The target is a glyoxalase/bleomycin resistance protein/dioxygenase superfamily protein from Terriglobales: MRLDPAPPIAKTLFEGVNPILRIDSLTISLDYYVRTLGFKIQWEAPFFVCVSRDRCHLFLSEGDQGHRGTWIWAGVTDVDALFAEYTAAGARIRHPPTNYPWGREMQVADPDGNILRLGCETKGSEATGEWLDMEGHRWDFIKGRWHREV

The starting binder is a nanobody: QVQLVESGGGSVQAGGSLRLSCAASGSISDFLLMAWFRQAPGKGREGVAVIVLGVPVRDAVKGRFTISQDNAKNTLYLQMNSLKPEDTAMYYCAALDKRRALSSRPVTPENYYWGQGTQVTVSS

Backbone model:
Amino acid sequence: MRLDPAPPIAKTLFEGVNPILRIDSLTISLDYYVRTLGFKIQWEAPFFVCVSRDRCHLFLSEGDQGHRGTWIWAGVTDVDALFAEYTAAGARIRHPPTNYPWGREMQVADPDGNILRLGCETKGSEATGEWLDMEGHRWDFIKGRWHREV
Amino acid sequence: QVQLVESGGGSVQAGGSLRLSCAASGSISDFLLMAWFRQAPGKGREGVAVIVLGVPVRDAVKGRFTISQDNAKNTLYLQMNSLKPEDTAMYYCAALDKRRALSSRPVTPENYYWGQGTQVTVSS
């Protein structure tokens, strides 16, 4: 007769994530996210709103939750198509679609300085381009290494 | 089917305090948010305070009102201090279920649970 093995450790699944973005004005931010960035209002509460586009949900907090200047990476199927849409809508493009070893992405700002890094798969026919970091410094990829521009 | 019942309203002189309660018939941990709204005569309904995922979003009414909850009692509170005649209104408790809030369909006011309201009257 063999002893039964120890019971397995219980598992849990992450069911999603909803970033909380701190903002100064829901009126200004909702106009930008809905009209310019193509989000819709998922639900509203006093001083706190959920906006969504496709599978992406963002919480907008006109209050003490969150921190200013939050950066979020979000995957999109076609960043170049989105860039054309956002340019036509007058979005605040911080950096245009650029190839990197990790993906192809652009940076889009909101009115409160939050940054959406929007990315898709690398475009194999294009070389690695300029990186714009969080402090506004620009970097070039030369011979396998990153070099800060002067 | 969840029911919300407000209490604690009444008449008070300017400068006074009241604490409103909202008792839920089920577990308030099932809600993504609970909120207080108010409606003065002849005006639209306005948001007063909200708790989202157990945390208040901001100070309410220039810091005079404090929202809180007691999960063991399934009750939401609104502590109202330094009351002014302009605070006179019917106060409503509202809640949005977590499952509904996270679904793909947009939420409308009809998707919230609402209490029947409790009257607050502040005299000069």

Residues are numbered sequentially along each chain, not by an antibody scheme. Every structure and binding outcome here is a computed prediction, and none has been measured in an assay.

The site spans the target's strand from Lys40 to Ala45, the adjoining Pro46, Phe47 and Phe48, and the loop from Glu62 to Gln65. The binder's Leu32, Leu33, Leu96 and Ala101 gather around target Trp43, and its Ala35, Phe37 and Val50 meet target Pro46. CDR3 hydrogen-bonds to the strand, while CDR2 covers the two phenylalanines and the loop. Each candidate is made from the working design, the best so far, and compared with it.

## Glycine at 106

What does P106G, in CDR3, do? It leaves predicted binding essentially unchanged, and the working design stays. Pro106 rests against target Lys40, whereas glycine only grazes Lys40, Ile41 and Gln42. The proline ring therefore seems dispensable.

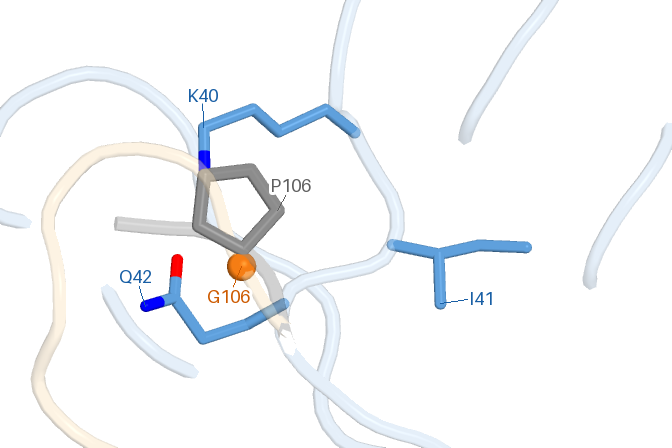
P106G is shown beside target Lys40, Ile41 and Gln42, with the old side chain gray, the new one orange and the target's residues blue. These views use one predicted model apiece and draw its polar contacts as dashes; the text counts only contacts that most of the models share.

## Tyrosine at 106

And P106Y, at the same position? Predicted binding is greatly reduced, and the edit is dropped. The candidate has no reliable pose, so its contacts cannot be read. Since glycine is tolerated, tyrosine's bulk is a likelier cause than the loss of proline.

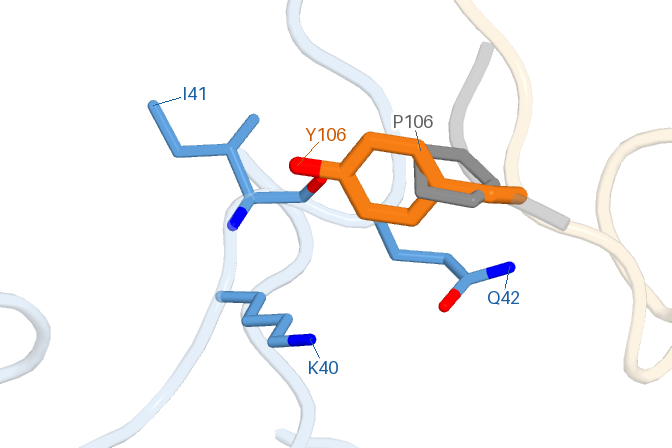
P106Y is shown with target Lys40, Ile41 and Gln42.

## Positions 106 and 107

What if V107S accompanies P106Y? Predicted binding is reduced, and neither edit is kept. In the working design, Val107 pairs its backbone with that of target Gln42 and leans on Trp43. Serine offers less nonpolar surface, but the pose is uncertain, and tyrosine alone already does harm.

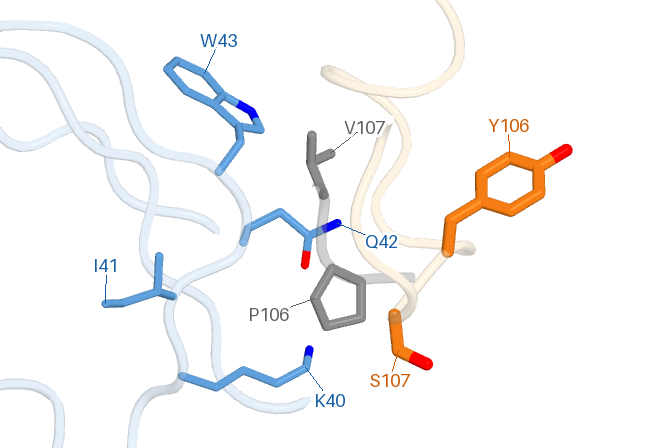
V107S and P106Y are laid onto the earlier design's pose, beside target Lys40, Ile41, Gln42 and Trp43.

## Asparagine at 104

Does S104N, also in CDR3, make a difference? Predicted binding is about unchanged, so serine stays. Ser104 only skims target Lys40 and Gln42, while the longer asparagine forms a hydrogen bond to target His57. A new hydrogen bond can bring little, perhaps because it replaces bonds to water.

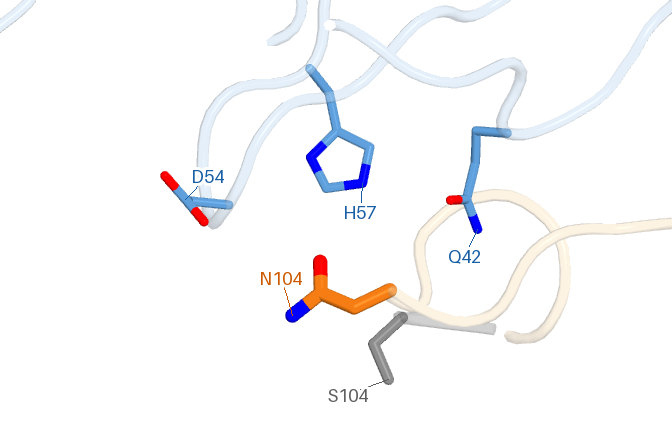
S104N appears with target Gln42, Asp54 and His57.

## Positions 58 and 104

How does R58K in CDR2 fare with S104Q? Predicted binding is improved, and this becomes the working design. Lys58 retains arginine's salt bridge to target Glu62 and its contact with Phe47, but gives up Gly63 and the hydrogen bond to the Glu62 backbone. Gln104 gains a backbone hydrogen bond to target Gln42.

Elsewhere, the binder's Pro106 and Pro109 settle against target Gln42 and Glu44, and its Val107 leaves target Trp43. Binder Asp59 is also no longer close to the like charge of target Asp64. That relief may help, but neither edit can be credited alone.

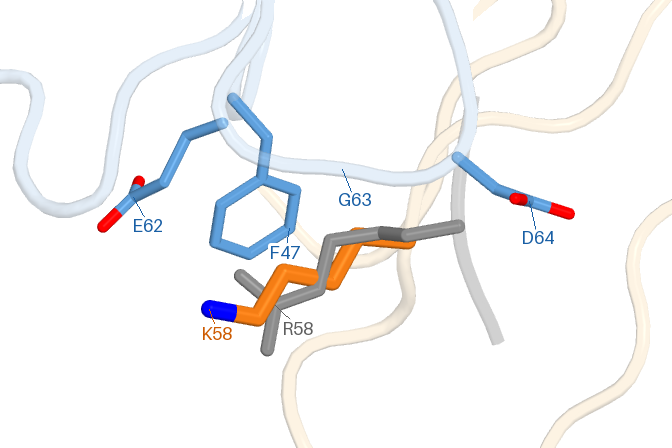
R58K is shown among target Phe47, Glu62, Gly63 and Asp64.

## Positions 33 and 107

What follows from L33I in CDR1 together with V107G? Predicted binding is sharply reduced, and both are discarded. Leu33 lies against target Trp43 and Ala45, and Val107 pairs with the target's Gln42 backbone, but their replacements cannot be placed reliably. Isoleucine's branching may fit poorly, or glycine may loosen CDR3.

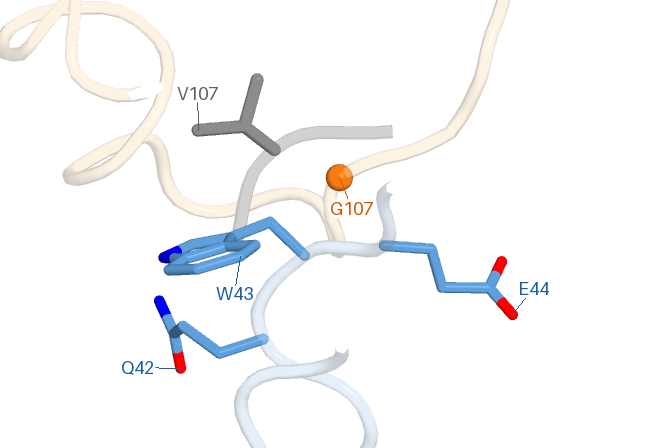
V107G is drawn beside target Gln42, Trp43 and Glu44.

## Positions 33 and 53

What about L33M with the CDR2 edit L53K? This pair leaves predicted binding much reduced and is not kept. No dependable pose emerges. Methionine may be less snug against target Trp43 and Ala45, or lysine's charge may be unwelcome where Leu53 brushes target Phe59.

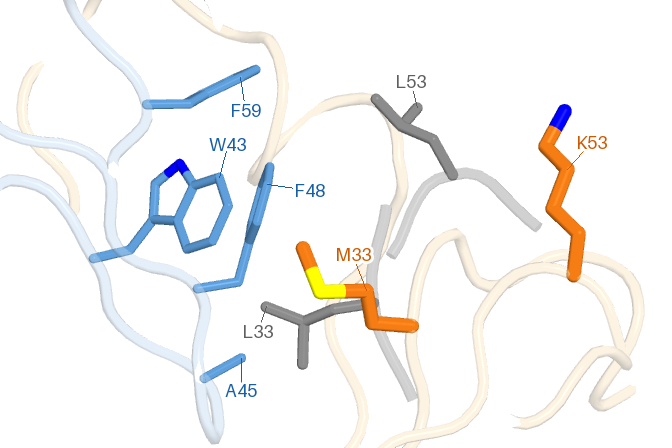
L33M and L53K appear with target Trp43, Ala45, Phe48 and Phe59.

## Tyrosine at 59

Where does D59Y, in CDR2, take the design? Predicted binding is reduced, so aspartate remains. Asp59 hardly reaches target Phe47, whereas tyrosine lies against Phe47, Glu62 and Gly63. These added contacts do not explain the loss, and they show that touching more of the target is no guarantee of a gain.

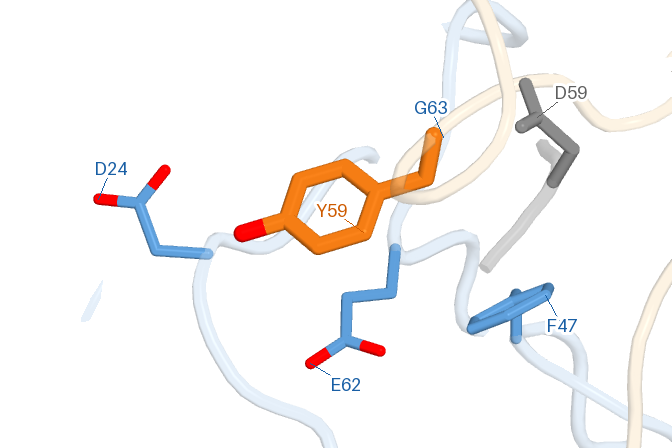
D59Y is shown with the old binder laid onto the new pose, near target Asp24, Phe47, Glu62 and Gly63.

## Positions 33 and 102

What happens when L33K joins L102G in CDR3? Predicted binding is strongly reduced, and the working design stands. The pose is unresolved. Lysine would bring a charge to the nonpolar contact with target Trp43 and Ala45. Glycine removes Leu102's light touch on target Asn18 and Phe59 and makes the loop more flexible. Either could be responsible.

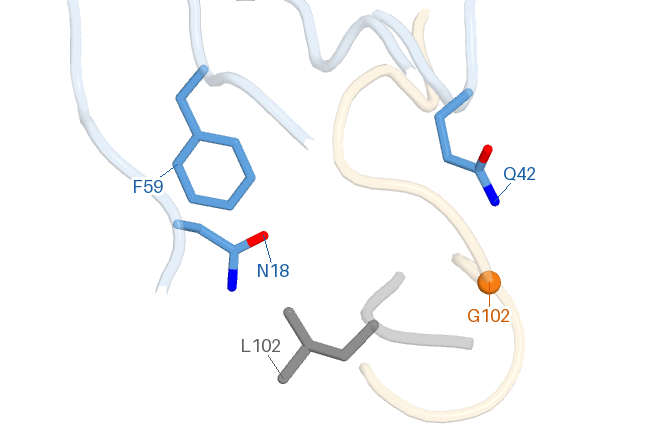
L102G is laid onto the earlier design's pose, near target Asn18, Gln42 and Phe59.

## Positions 50 and 102

And if L102G comes with V50F in CDR2 instead? Predicted binding is again greatly reduced, and the pair is set aside. Val50 sits against target Pro46, where a phenyl ring may lack room. With no trustworthy pose, however, the glycine shared by both candidates is just as suspect.

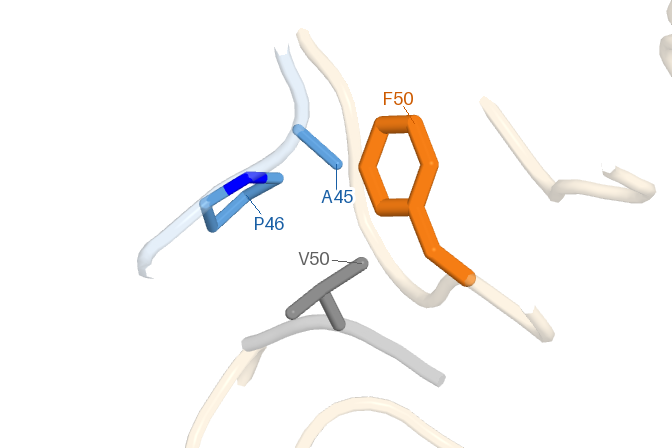
V50F is shown next to target Ala45 and Pro46.

## Positions 52 and 112

How do V52I in CDR2 and Y112N in CDR3 turn out? They leave predicted binding heavily reduced and go no further. Val52 touches target Phe48 and makes a backbone hydrogen bond to Gln65, while Tyr112 bonds to the target's Glu44 backbone. The new contacts are uncertain, but isoleucine may crowd its spot, or asparagine may fall short of tyrosine's reach.

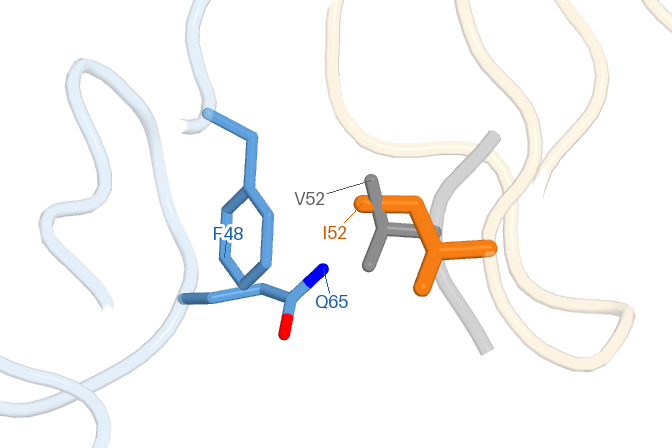
V52I is drawn with target Phe48 and Gln65.

## Tryptophan at 33

What does L33W do on its own? Predicted binding is improved, and Trp33 enters the working design. Like leucine, it contacts target Trp43 and Ala45, and its broad ring plausibly covers them more fully. Binder Tyr112 now also meets target Trp43, and binder Ser103 gains a backbone hydrogen bond to target His57. The gain comes despite losses elsewhere, including Lys58's salt bridge to target Glu62. The earlier paired losses evidently did not mean that position 33 needs leucine.

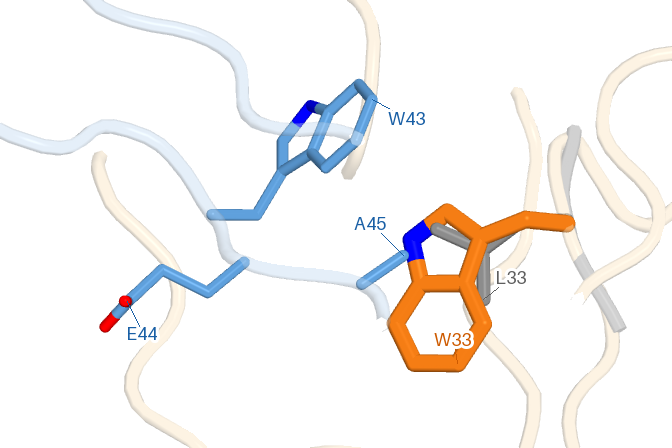
L33W appears beside target Trp43, Glu44 and Ala45.

## Positions 107 and 112

What comes of two CDR3 edits, V107T and Y112M? Predicted binding is greatly reduced, and neither carries forward. The complex cannot be placed with confidence. Threonine could in principle keep valine's backbone bond to target Gln42, though it adds polarity. Methionine lacks the ring and hydroxyl of Tyr112, which rests on target Trp43 and Glu44 and bonds to the latter's backbone. The two effects cannot be separated.

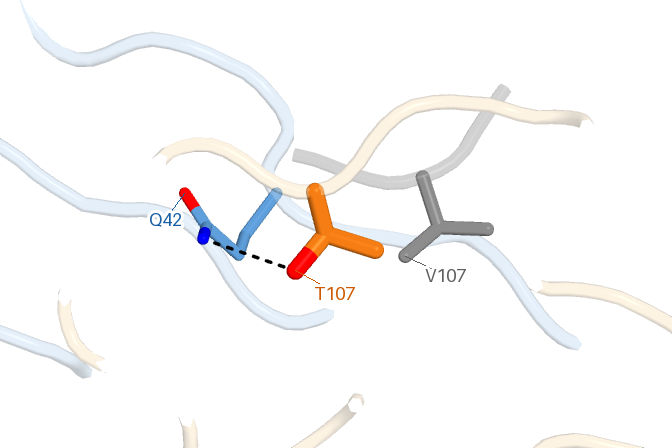
V107T is shown with target Gln42.

## Positions 59 and 107

How does the design respond to D59N with V107F? Predicted binding is steeply reduced, and the candidate is dropped. Asn59 sits closer against target Phe47 than aspartate does, and Phe107 preserves the backbone pairing with target Gln42. The contacts leave this result unexplained.

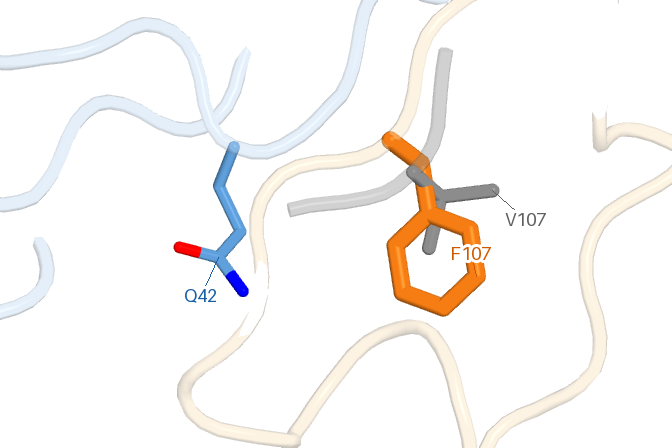
V107F is drawn beside target Gln42.

## Positions 35 and 101

What of A35T in CDR1 with A101E in CDR3? With these, predicted binding is much reduced, so both alanines stay. Ala35 meets target Pro46, and Ala101 lies against target Trp43 and bonds to it through the backbone. No reliable pose is found, but these spots may have little room for larger, more polar groups.

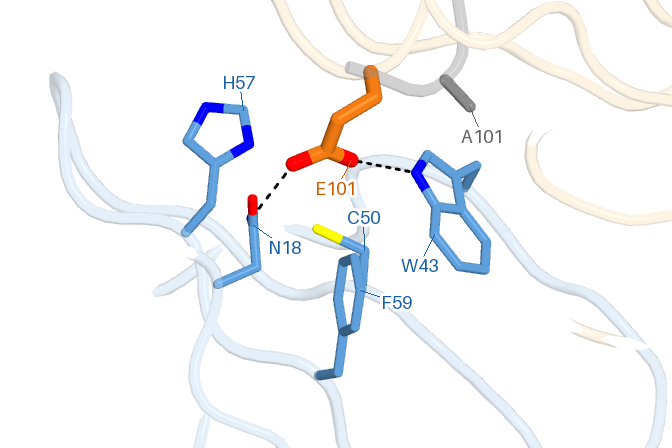
A101E is shown among target Asn18, Trp43, Cys50, His57 and Phe59.

## Positions 55 and 104

What results from V55F in CDR2 plus Q104D? Predicted binding is improved, and both join the working design. Val55 only grazes target Gln65, whereas Phe55 makes a backbone hydrogen bond to it. Asp104 keeps the backbone bond to target Gln42 and adds a hydrogen bond to His57, a suitable partner for a carboxylate.

Binder Val52 regains its bond to target Gln65 and binder Lys58 its salt bridge, while Ser103 lets go of target His57. Since Asn104 reached the same histidine without benefit, that bond alone may not account for the gain, and the two edits share the credit.

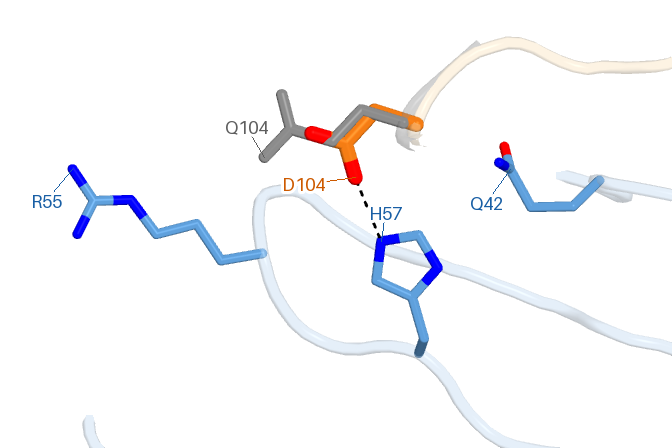
Q104D appears with target Gln42, Arg55 and His57.

## What this target wants

The best design carries L33W, V55F, R58K and S104D relative to the start, with greatly improved predicted binding and a confidently modelled interface: QVQLVESGGGSVQAGGSLRLSCAASGSISDFLWMAWFRQAPGKGREGVAVIVLGFPVKDAVKGRFTISQDNAKNTLYLQMNSLKPEDTAMYYCAALDKRRALSDRPVTPENYYWGQGTQVTVSS

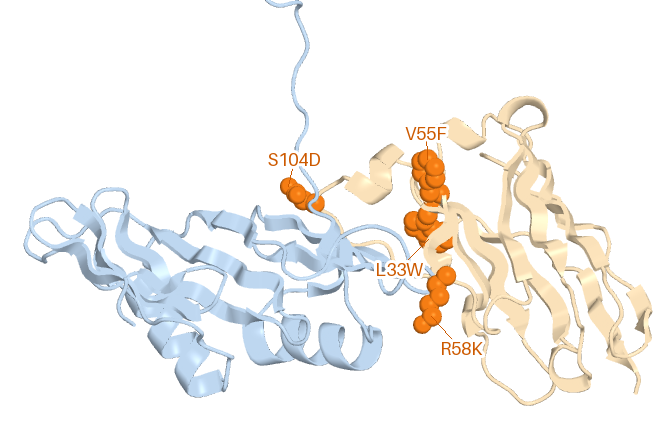
The whole final complex shows the target in pale blue and the binder in pale orange, with side chains that differ from the start as orange spheres.

The predictions favor a nonpolar enclosure for target Trp43, built from the binder's Leu32, Trp33, Leu96, Ala101 and Tyr112. Tryptophan at 33 is the only edit shown to improve predicted binding by itself. Next to it, binder Ala35, Phe37 and Val50 cover target Pro46, and binder Val52 and Val57 cover target Phe48.

Around this core, the favored design uses backbone hydrogen bonds, from binder positions 103, 104 and 107 to target Gln42, and from 52, 55 and 57 to target Gln65 or Asp64. It also has a positive side chain at 58 facing target Glu62, a hydrogen-bonding one at 104 facing target His57, and phenylalanine at 55, although these edits arrive only in pairs.

The predictions disfavor tyrosine at binder positions 59 and 106. Every candidate that replaces Val107, Tyr112 or Leu102, or enlarges Ala35, Val50 or Ala101, also loses ground. That evidence comes from paired edits, so these residues are best kept, without any one being proven essential.